The target was a transcriptional repressor, possibly a single domain of it.

Target sequence: MTIDELLKQHNLRLTKPRQQVFDVLRQSAVPLTISDIAKKCKNVDRASVYRTLVTFDQLHIVSAVAIGWKSYYELAEPFIPHHHHLYCIHCQNAEPIQTPELEQLVGYLSRKHQFAVVKHHFELEGICKNCQQTKQYKK

Starting nanobody, numbered sequentially along the chain: QVQLQESGGGLVQPGGSLRLSCAASGSIFEYLYMGWYRQAPGKQRELVAAISDLGRTKYADSVKGRFTISRDNAKNTVYLQMNSLKPEDTAVYYCTAADQIDEGFYWGQGTQVTVSS

A model of the two together, with the target as the first chain:
């Protein structure tokens, strides 16, 4: 299903801000803040980016995660494969990871407890390899 | 640019309750990631609770189950309901806002909460 088809199902149009925000997120390898997205858009201010992201979040087109006091956005499934993040508390880099063992555990718990899992959240906060090599994080 | 005004502090006995309020102005409230910090005498400021612009909450371990943060976007106000208060909750409580649009971080002037017999 394309973004245009999904929006039409909700009586929404693929406006210029919506197209640009989607394209910026599709081209990014990492989650982005509103400021990051707005810098890559043409003639779309930060408020328009925010309103677009709220709409996309409501429609499950994007996922938002809060790191510190900033919200970061990326495309949700099916527009991007399912994944989780390693967040470095030192450099604030969010590295995507695939976690098949976690997904197996979620499946097991769902069956064991007869609980239909709709959504799960998993992020690791720690010190990335590069930051572990700096003097600030030694010991 | 964001202006924050706390209210609801005061003196309360151990086991009592207070509700703090923080009214925000100078920005569109829906853009604000709101929070409460506290600072006890001789200690560093610590995060108490936060509520994102999308309504997701987090709490310090020391207050989980006793405090509840909430927001009312129609009134441009965030609340901290504090139940089962202990003397160690005595502090100045600061409202904070992180504006997701201008990326600024803002502090209120604080309101005193004192839990004492």
């Amino acid at each position: 299903m394309t973004i245009d088809e999904l929006l039409k199902q909700h009586n929404l149009r693929l406006t210029k801000p919506r197209q640009q925000v989607f394209d910026v997120l599709r081209q990014s390898a990492v989650p982005l803040t509103i400021s990051d997205i707005a810098k890559k858009c043409k003639n779309v201010d930060r408020a328009s980016v925010y309103r677009t992201l709220v709409t996309f979040d409501q429609l499950h087109i994007v996922s938002a995660v809060a790191i510190g006091w900033k919200s970061y956005y990326e495309l949700a499934e099916p527009f991007i494969p399912h994944h989780h993040h390693l967040y470095c508390i030192h450099c604030q880099n969010a590295e995507p990871i695939q976690t098949p063992e976690l997904e197996q555990l979620v499946g097991y718990l769902s069956r064991k407890h007869q609980f239909a899992v709709v959504k799960h959240h998993f992020e690791l906060e720690g010190i990335c390899k590069n930051c572990q090599q700096t003097k600030q994080y030694k010991k | 640019q964001v202006q924050l005004q706390e209210s609801g502090g005061g003196l309360v006995q151990p086991g009592g309750s207070l509700r703090l309020s923080c009214a925000a102005s100078g920005s569109i409230f829906e853009y604000l990631y709101m929070g409460w910090y506290r600072q006890a005498p001789g200690k560093q400021r610590e995060l108490v609770a936060a509520i994102s612009d999308l309504g997701r909450t987090k709490y310090a371990d020391s207050v989980k189950g006793r405090f509840t943060i909430s927001r009312d976007n129609a009134k441009n106000t965030v609340y901290l309901q504090m139940n089962s208060l202990k003397p160690e909750d005595t502090a100045v409580y600061y409202c904070t806002a992180a504006d997701q649009i201008d990326e600024g971080f803002y502090w209120g002037q604080g309101t005193q909460v004192t839990v004492s017999s």

Nothing here was measured: the structures and the effects on binding are all computed predictions.

## Mutant 1: I101V

I101, in the binder's CDR3, rested against target I34, R46 and Y50, and its backbone hydrogen-bonded to R46. The predictions placed I101V above the starting design, making it the baseline.

Valine gave up I34 but kept the other contacts, and binder E103 gained salt bridges to target R46 and K70. Trimming one carbon probably let the loop settle closer to these positive charges.

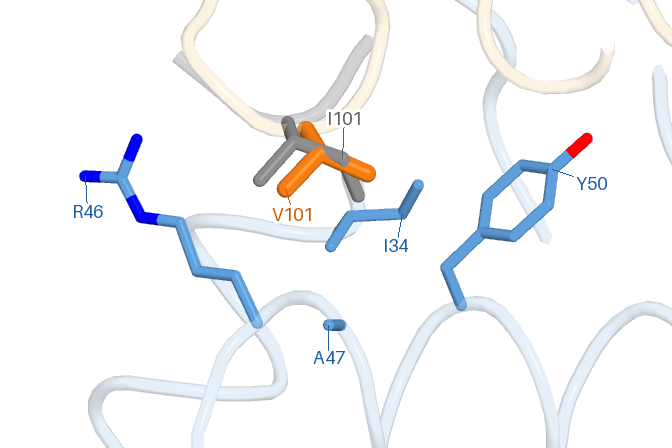
I101V beside target I34, R46, A47 and Y50, with the old side chain gray, the new one orange and target residues blue. The close-ups each come from a single predicted structure, whose polar contacts are dashed; the discussion ignores those that don't recur across predictions.

## Mutant 2: G35S

G35, in CDR1, only grazed target W69. With G35S applied, predicted binding went down.

Serine found no lasting partner, and binder E103 lost its salt bridge to target K70. There may have been little room for a side chain so near the tryptophan.

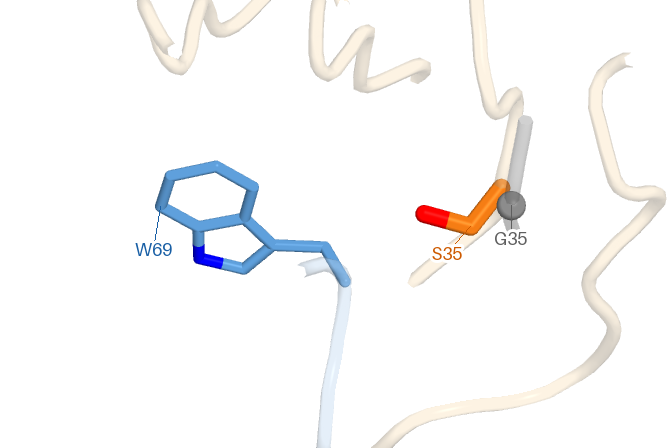
G35S near target W69.

## Mutant 3: Y31F

Y31, in CDR1, leaned on target Y50. The modelled effect of Y31F was detrimental.

Phenylalanine still met Y50, so the contacts did not explain the drop. The missing hydroxyl may have mattered for solvation or loop shape.

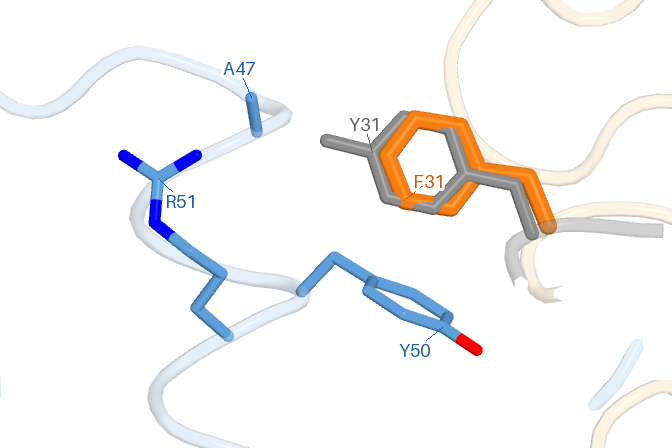
Y31F with target A47, Y50 and R51.

## Mutant 4: D53L

D53, in CDR2, lay against target Y50 and hydrogen-bonded to both Y50 and S71. The calculation put D53L far below the baseline.

No reliable bound arrangement emerged. Leucine resembles aspartate in shape, but its side chain cannot accept hydrogen bonds, so it likely left the target hydroxyls without a partner.

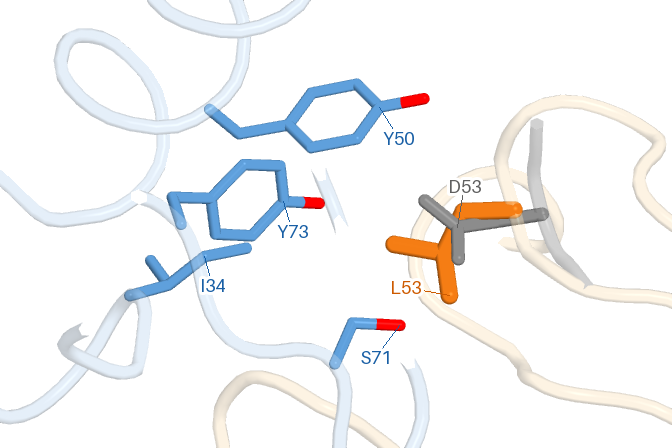
D53L with target I34, Y50, S71 and Y73.

## Mutant 5: Q100S

Q100, in CDR3, hydrogen-bonded to the target backbone at W69 and S71. Once Q100S was introduced, expected binding fell sharply.

The binder could not be placed with confidence. Serine is polar too, but was presumably too short to reach that backbone.

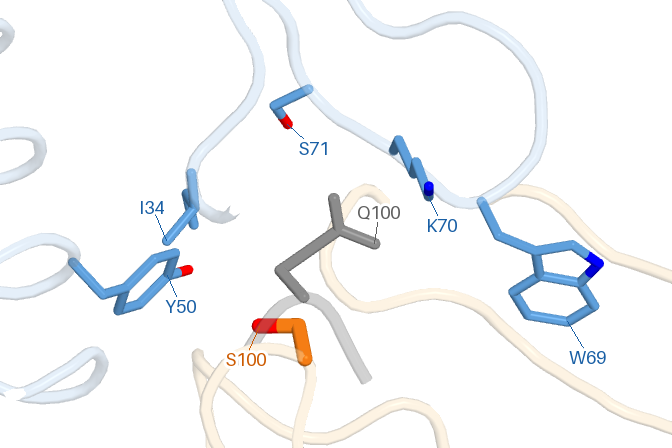
Q100S with target W69, K70 and S71.

## Mutant 6: G35A

This replacement added just a methyl group to binder G35, at the edge of target W69. Its computed effect was unfavorable.

Alanine made no stable target contact. Binder Y33 lost target A66, and binder E103 lost both salt bridges. Together with the serine result, this suggested that even a small side chain here disturbed the surrounding interface.

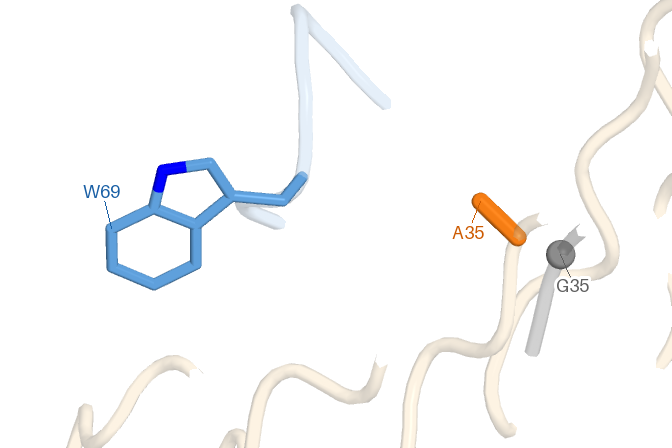
G35A near target W69.

## Mutant 7: F105P

F105, in CDR3, was among the binder side chains surrounding target W69. Modelling ranked F105P far below the baseline.

The resulting complex was too uncertain to read contacts from. Proline removes the aromatic ring and restricts the backbone, and either change could have spoiled the site that held W69.

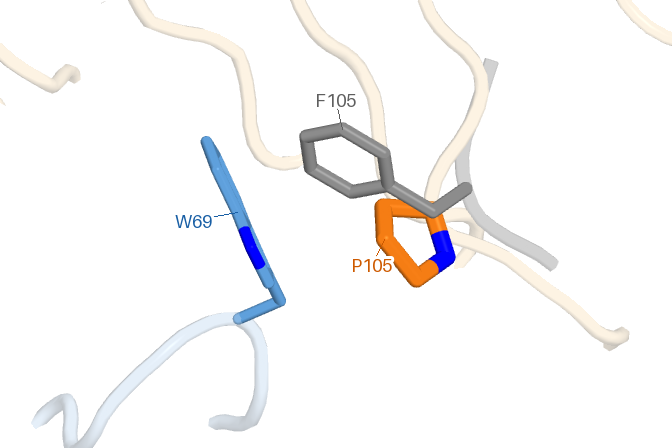
F105P near target W69.

## Mutant 8: V101L

Binder V101 touched target R46 and Y50, with a backbone hydrogen bond to R46. With V101L in place, predicted binding dropped steeply.

Leucine still lay against R46, but the hydrogen bond and the Y50 contact disappeared, as did the salt bridge from binder E103 to R46. Leucine branches farther from the backbone than valine, which may have pushed the loop out of position.

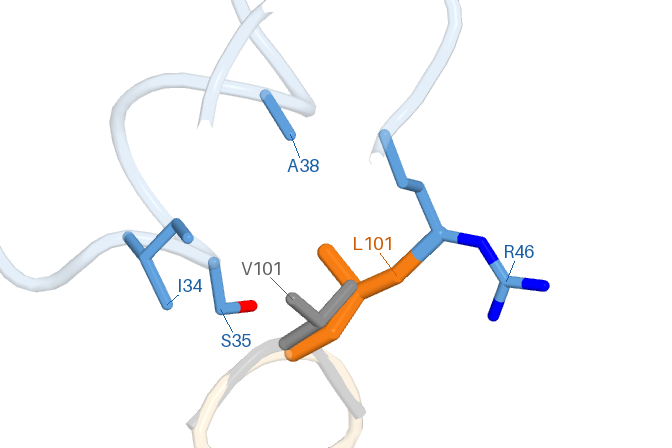
V101L with target I34, S35, A38 and R46, the old binder overlaid on the new pose.

## Mutant 9: Y33M

Y33, in CDR1, sat against target A66 and W69. The predicted effect of Y33M was favorable, and it joined I101V in the baseline.

Methionine kept both contacts and also reached target K70 and S71, although binder R56 lost a salt bridge to target D57. A flexible, unbranched chain probably followed this stretch of the target better than a rigid ring.

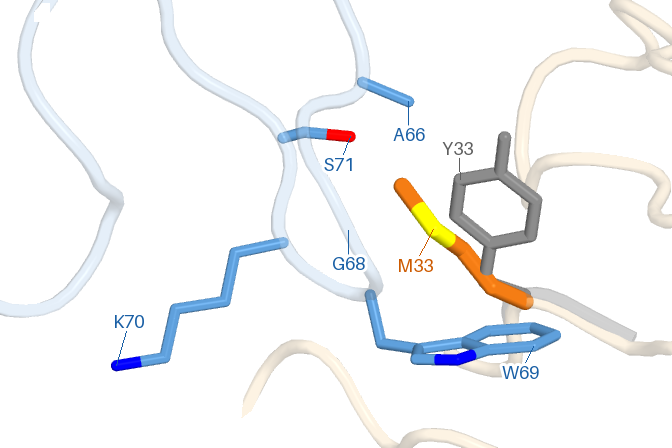
Y33M with target A66, W69, K70 and S71.

## Mutant 10: L54S and V101L

L54, in CDR2, contacted target D57, while binder V101 now lay against target R46, A47 and Y50. The predictions placed L54S with V101L far below the baseline.

Serine let go of D57, and leucine kept R46 and A47 but missed Y50. Binder R56 gained a hydrogen bond to the backbone of target A64. V101L had already been costly alone, so it may have explained much of the loss, but the share of L54S remained unknown.

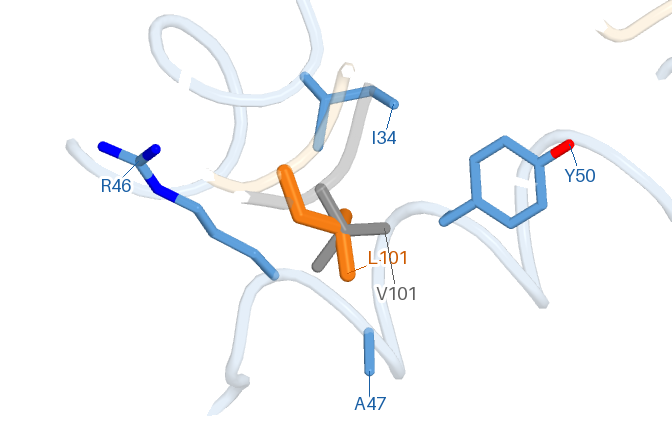
V101L with target I34, R46, A47 and Y50.

## Mutant 11: M33I and E103D

Binder M33 spanned target A66, W69, K70 and S71, and E103, in CDR3, formed a salt bridge with target R46. When M33I and E103D were applied together, computed binding went down.

Isoleucine retained only W69 and K70. Aspartate paired with both R46 and K70, and binder R56 gained a hydrogen bond to the target backbone at A64. The reduced packing may have outweighed these polar gains, though this mutant could not separate the replacements.

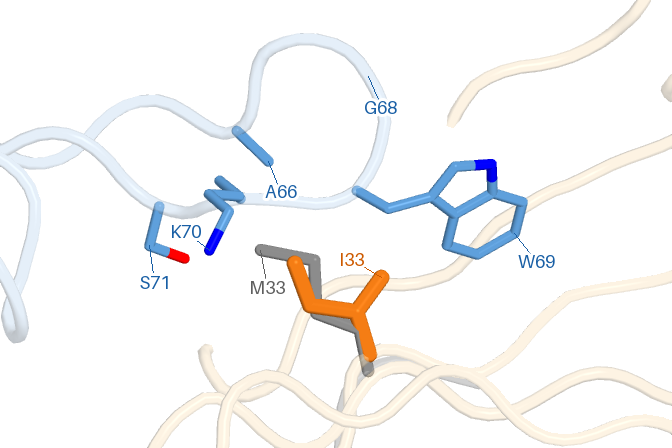
M33I with target A66, W69, K70 and S71.

## Mutant 12: V101M

Binder V101 nestled against target R46, A47 and Y50. The modelled effect of V101M was detrimental.

Methionine preserved those contacts and the backbone hydrogen bond, but binder D53 stopped packing against Y50. As with leucine, the extra length seemed to disturb the fit around that tyrosine.

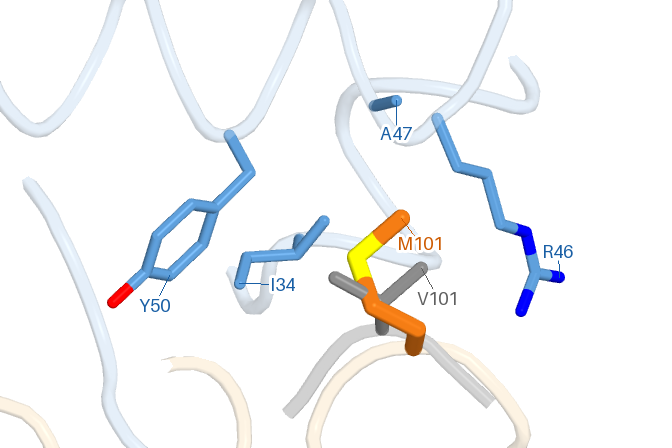
V101M with target I34, R46, A47 and Y50.

## Mutant 13: D53L

In the baseline containing M33, binder D53 touched target Y50 and hydrogen-bonded to it. The calculation put D53L far below that baseline.

This time the contacts could be read: leucine met Y50 without a hydrogen bond. Binder E30 came against that ring, while binder V101 lost it. Nonpolar contact alone appeared a poor substitute for the carboxylate.

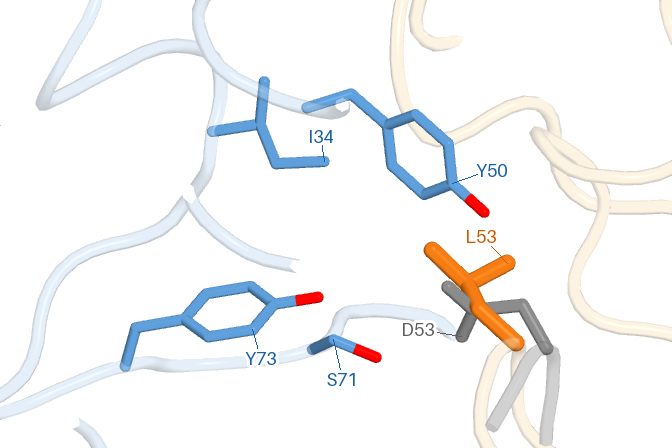
D53L beside target I34, Y50, S71 and Y73.

## Mutant 14: S52T and D102N

S52, in CDR2, had no consistent target contact, and D102, in CDR3, only brushed target R46. With S52T and D102N applied, predicted binding went up, and both entered the baseline.

Threonine lightly touched target A66, asparagine had no steady partner, and binder R56 gained packing against target H121. The benefit may have come indirectly through loop positioning, and neither replacement could be credited alone.

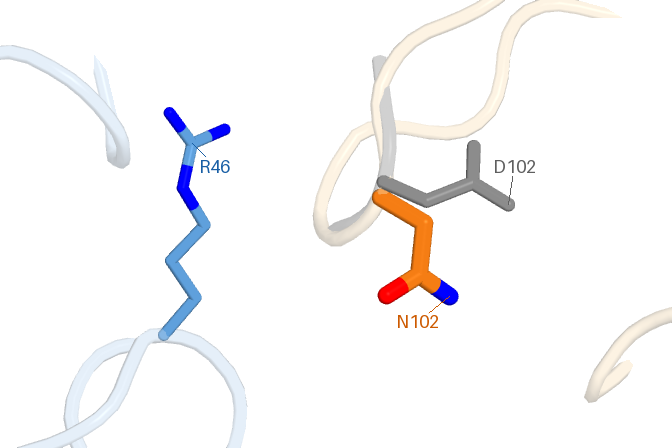
D102N near target R46.

## Mutant 15: I28T and E103D

I28, in CDR1, made no lasting target contact, whereas binder E103 lay along target R46 and formed a salt bridge with it. The computed effect of I28T with E103D was about neutral, so the baseline stayed.

Threonine was also unengaged. Aspartate kept the salt bridge without the packing, and binder R56 no longer rested on target H121. Charge may have mattered more than length at binder position 103.

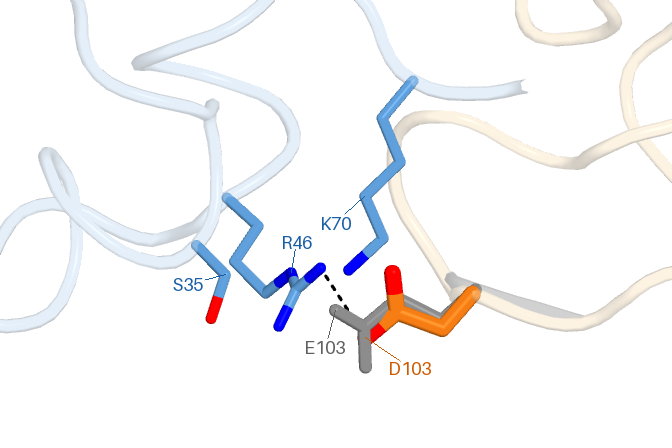
E103D with target S35, R46 and K70.

## Mutant 16: E30F and D53K

E30, in CDR1, hydrogen-bonded through its backbone to target Y50, the residue that binder D53 also held. Modelling ranked E30F with D53K far below the baseline.

No dependable complex was obtained. Given the D53L results, swapping the carboxylate for a long, positive lysine was a plausible cause, although E30F could have contributed.

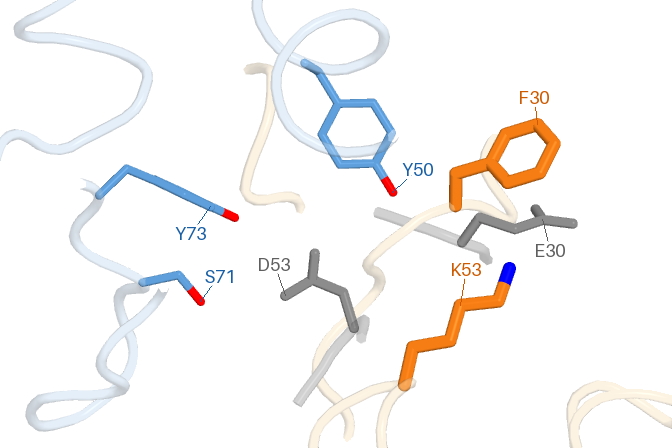
D53K and E30F with target Y50, S71 and Y73.

## Mutant 17: Y31E and M34Y

In CDR1, Y31 leaned on target Y50, and M34 skimmed target W69. Once Y31E and M34Y were introduced, expected binding fell sharply.

Both new residues kept those contacts, but their neighbors shifted. Binder E30 lost its hydrogen bond to target Y50, and binder M33 and R56 lost their packing on target A66 and H121, respectively. Binder Q100 made new interactions with target I34, R46 and S71. Either the new charge or the bulkier ring may have reshaped CDR1.

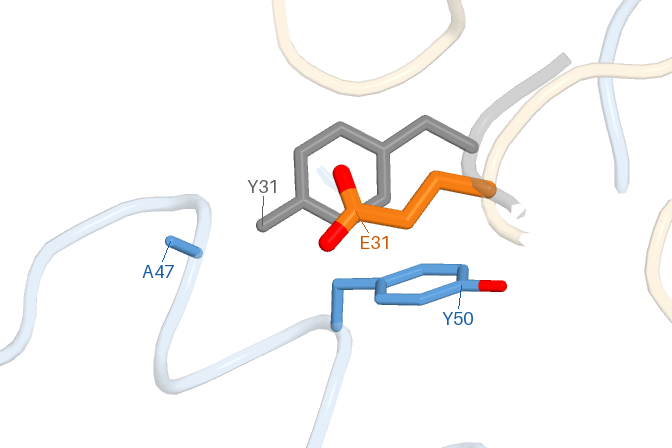
Y31E with target A47 and Y50.

## Mutant 18: M33I

Binder M33, still spanning target A66, W69, K70 and S71, was now replaced on its own. The predicted effect of M33I was unfavorable.

Isoleucine touched only W69. Its shorter, branched chain apparently lacked methionine's reach, which also made it the likelier cause of the drop in mutant 11.

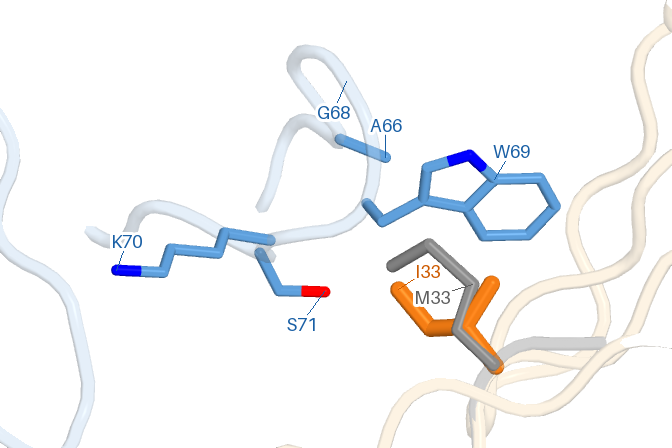
M33I beside target A66, W69, K70 and S71.

## The final design

The best design carried Y33M, S52T, I101V and D102N. It was predicted to be far better than the starting nanobody, with a confidently modelled interface.

Final sequence: QVQLQESGGGLVQPGGSLRLSCAASGSIFEYLMMGWYRQAPGKQRELVAAITDLGRTKYADSVKGRFTISRDNAKNTVYLQMNSLKPEDTAVYYCTAADQVNEGFYWGQGTQVTVSS

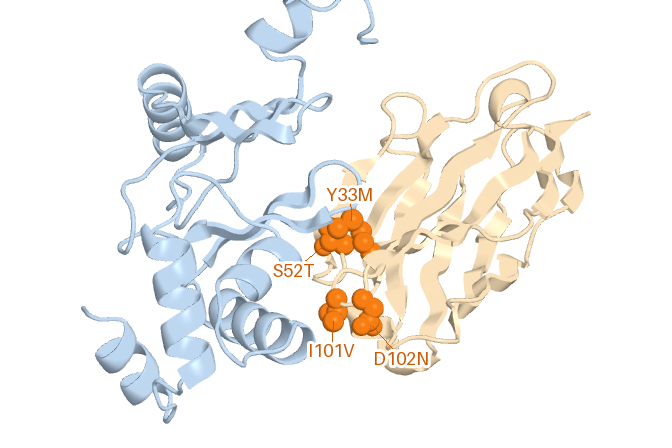
The final complex, with the target pale blue, the binder pale orange and side chains that differ from the start as orange spheres.

## What the predictions favored

The favored binder gripped two target aromatics, W69 and Y50. W69 was surrounded by binder M33, Y37, L47, A50, A98 and F105, while binder Q100 hydrogen-bonded to the adjoining target backbone. Here the predictions preferred flexible methionine at binder position 33, glycine at 35, a long polar side chain at 100 and phenylalanine over proline at 105.

Around target Y50, they favored tyrosine at binder position 31, hydrogen-bonding aspartate at 53 and compact valine at 101. An acidic residue at 103 paired with target R46. Binder L54, R56 and K58 added contacts with target D57, H121 and E125, respectively, though none was varied alone.

The replacements to avoid, by these predictions, were those that removed the carboxylate at binder position 53, shortened 100, put proline at 105, enlarged 101, added a side chain at 35, took the hydroxyl from 31 or placed isoleucine at 33.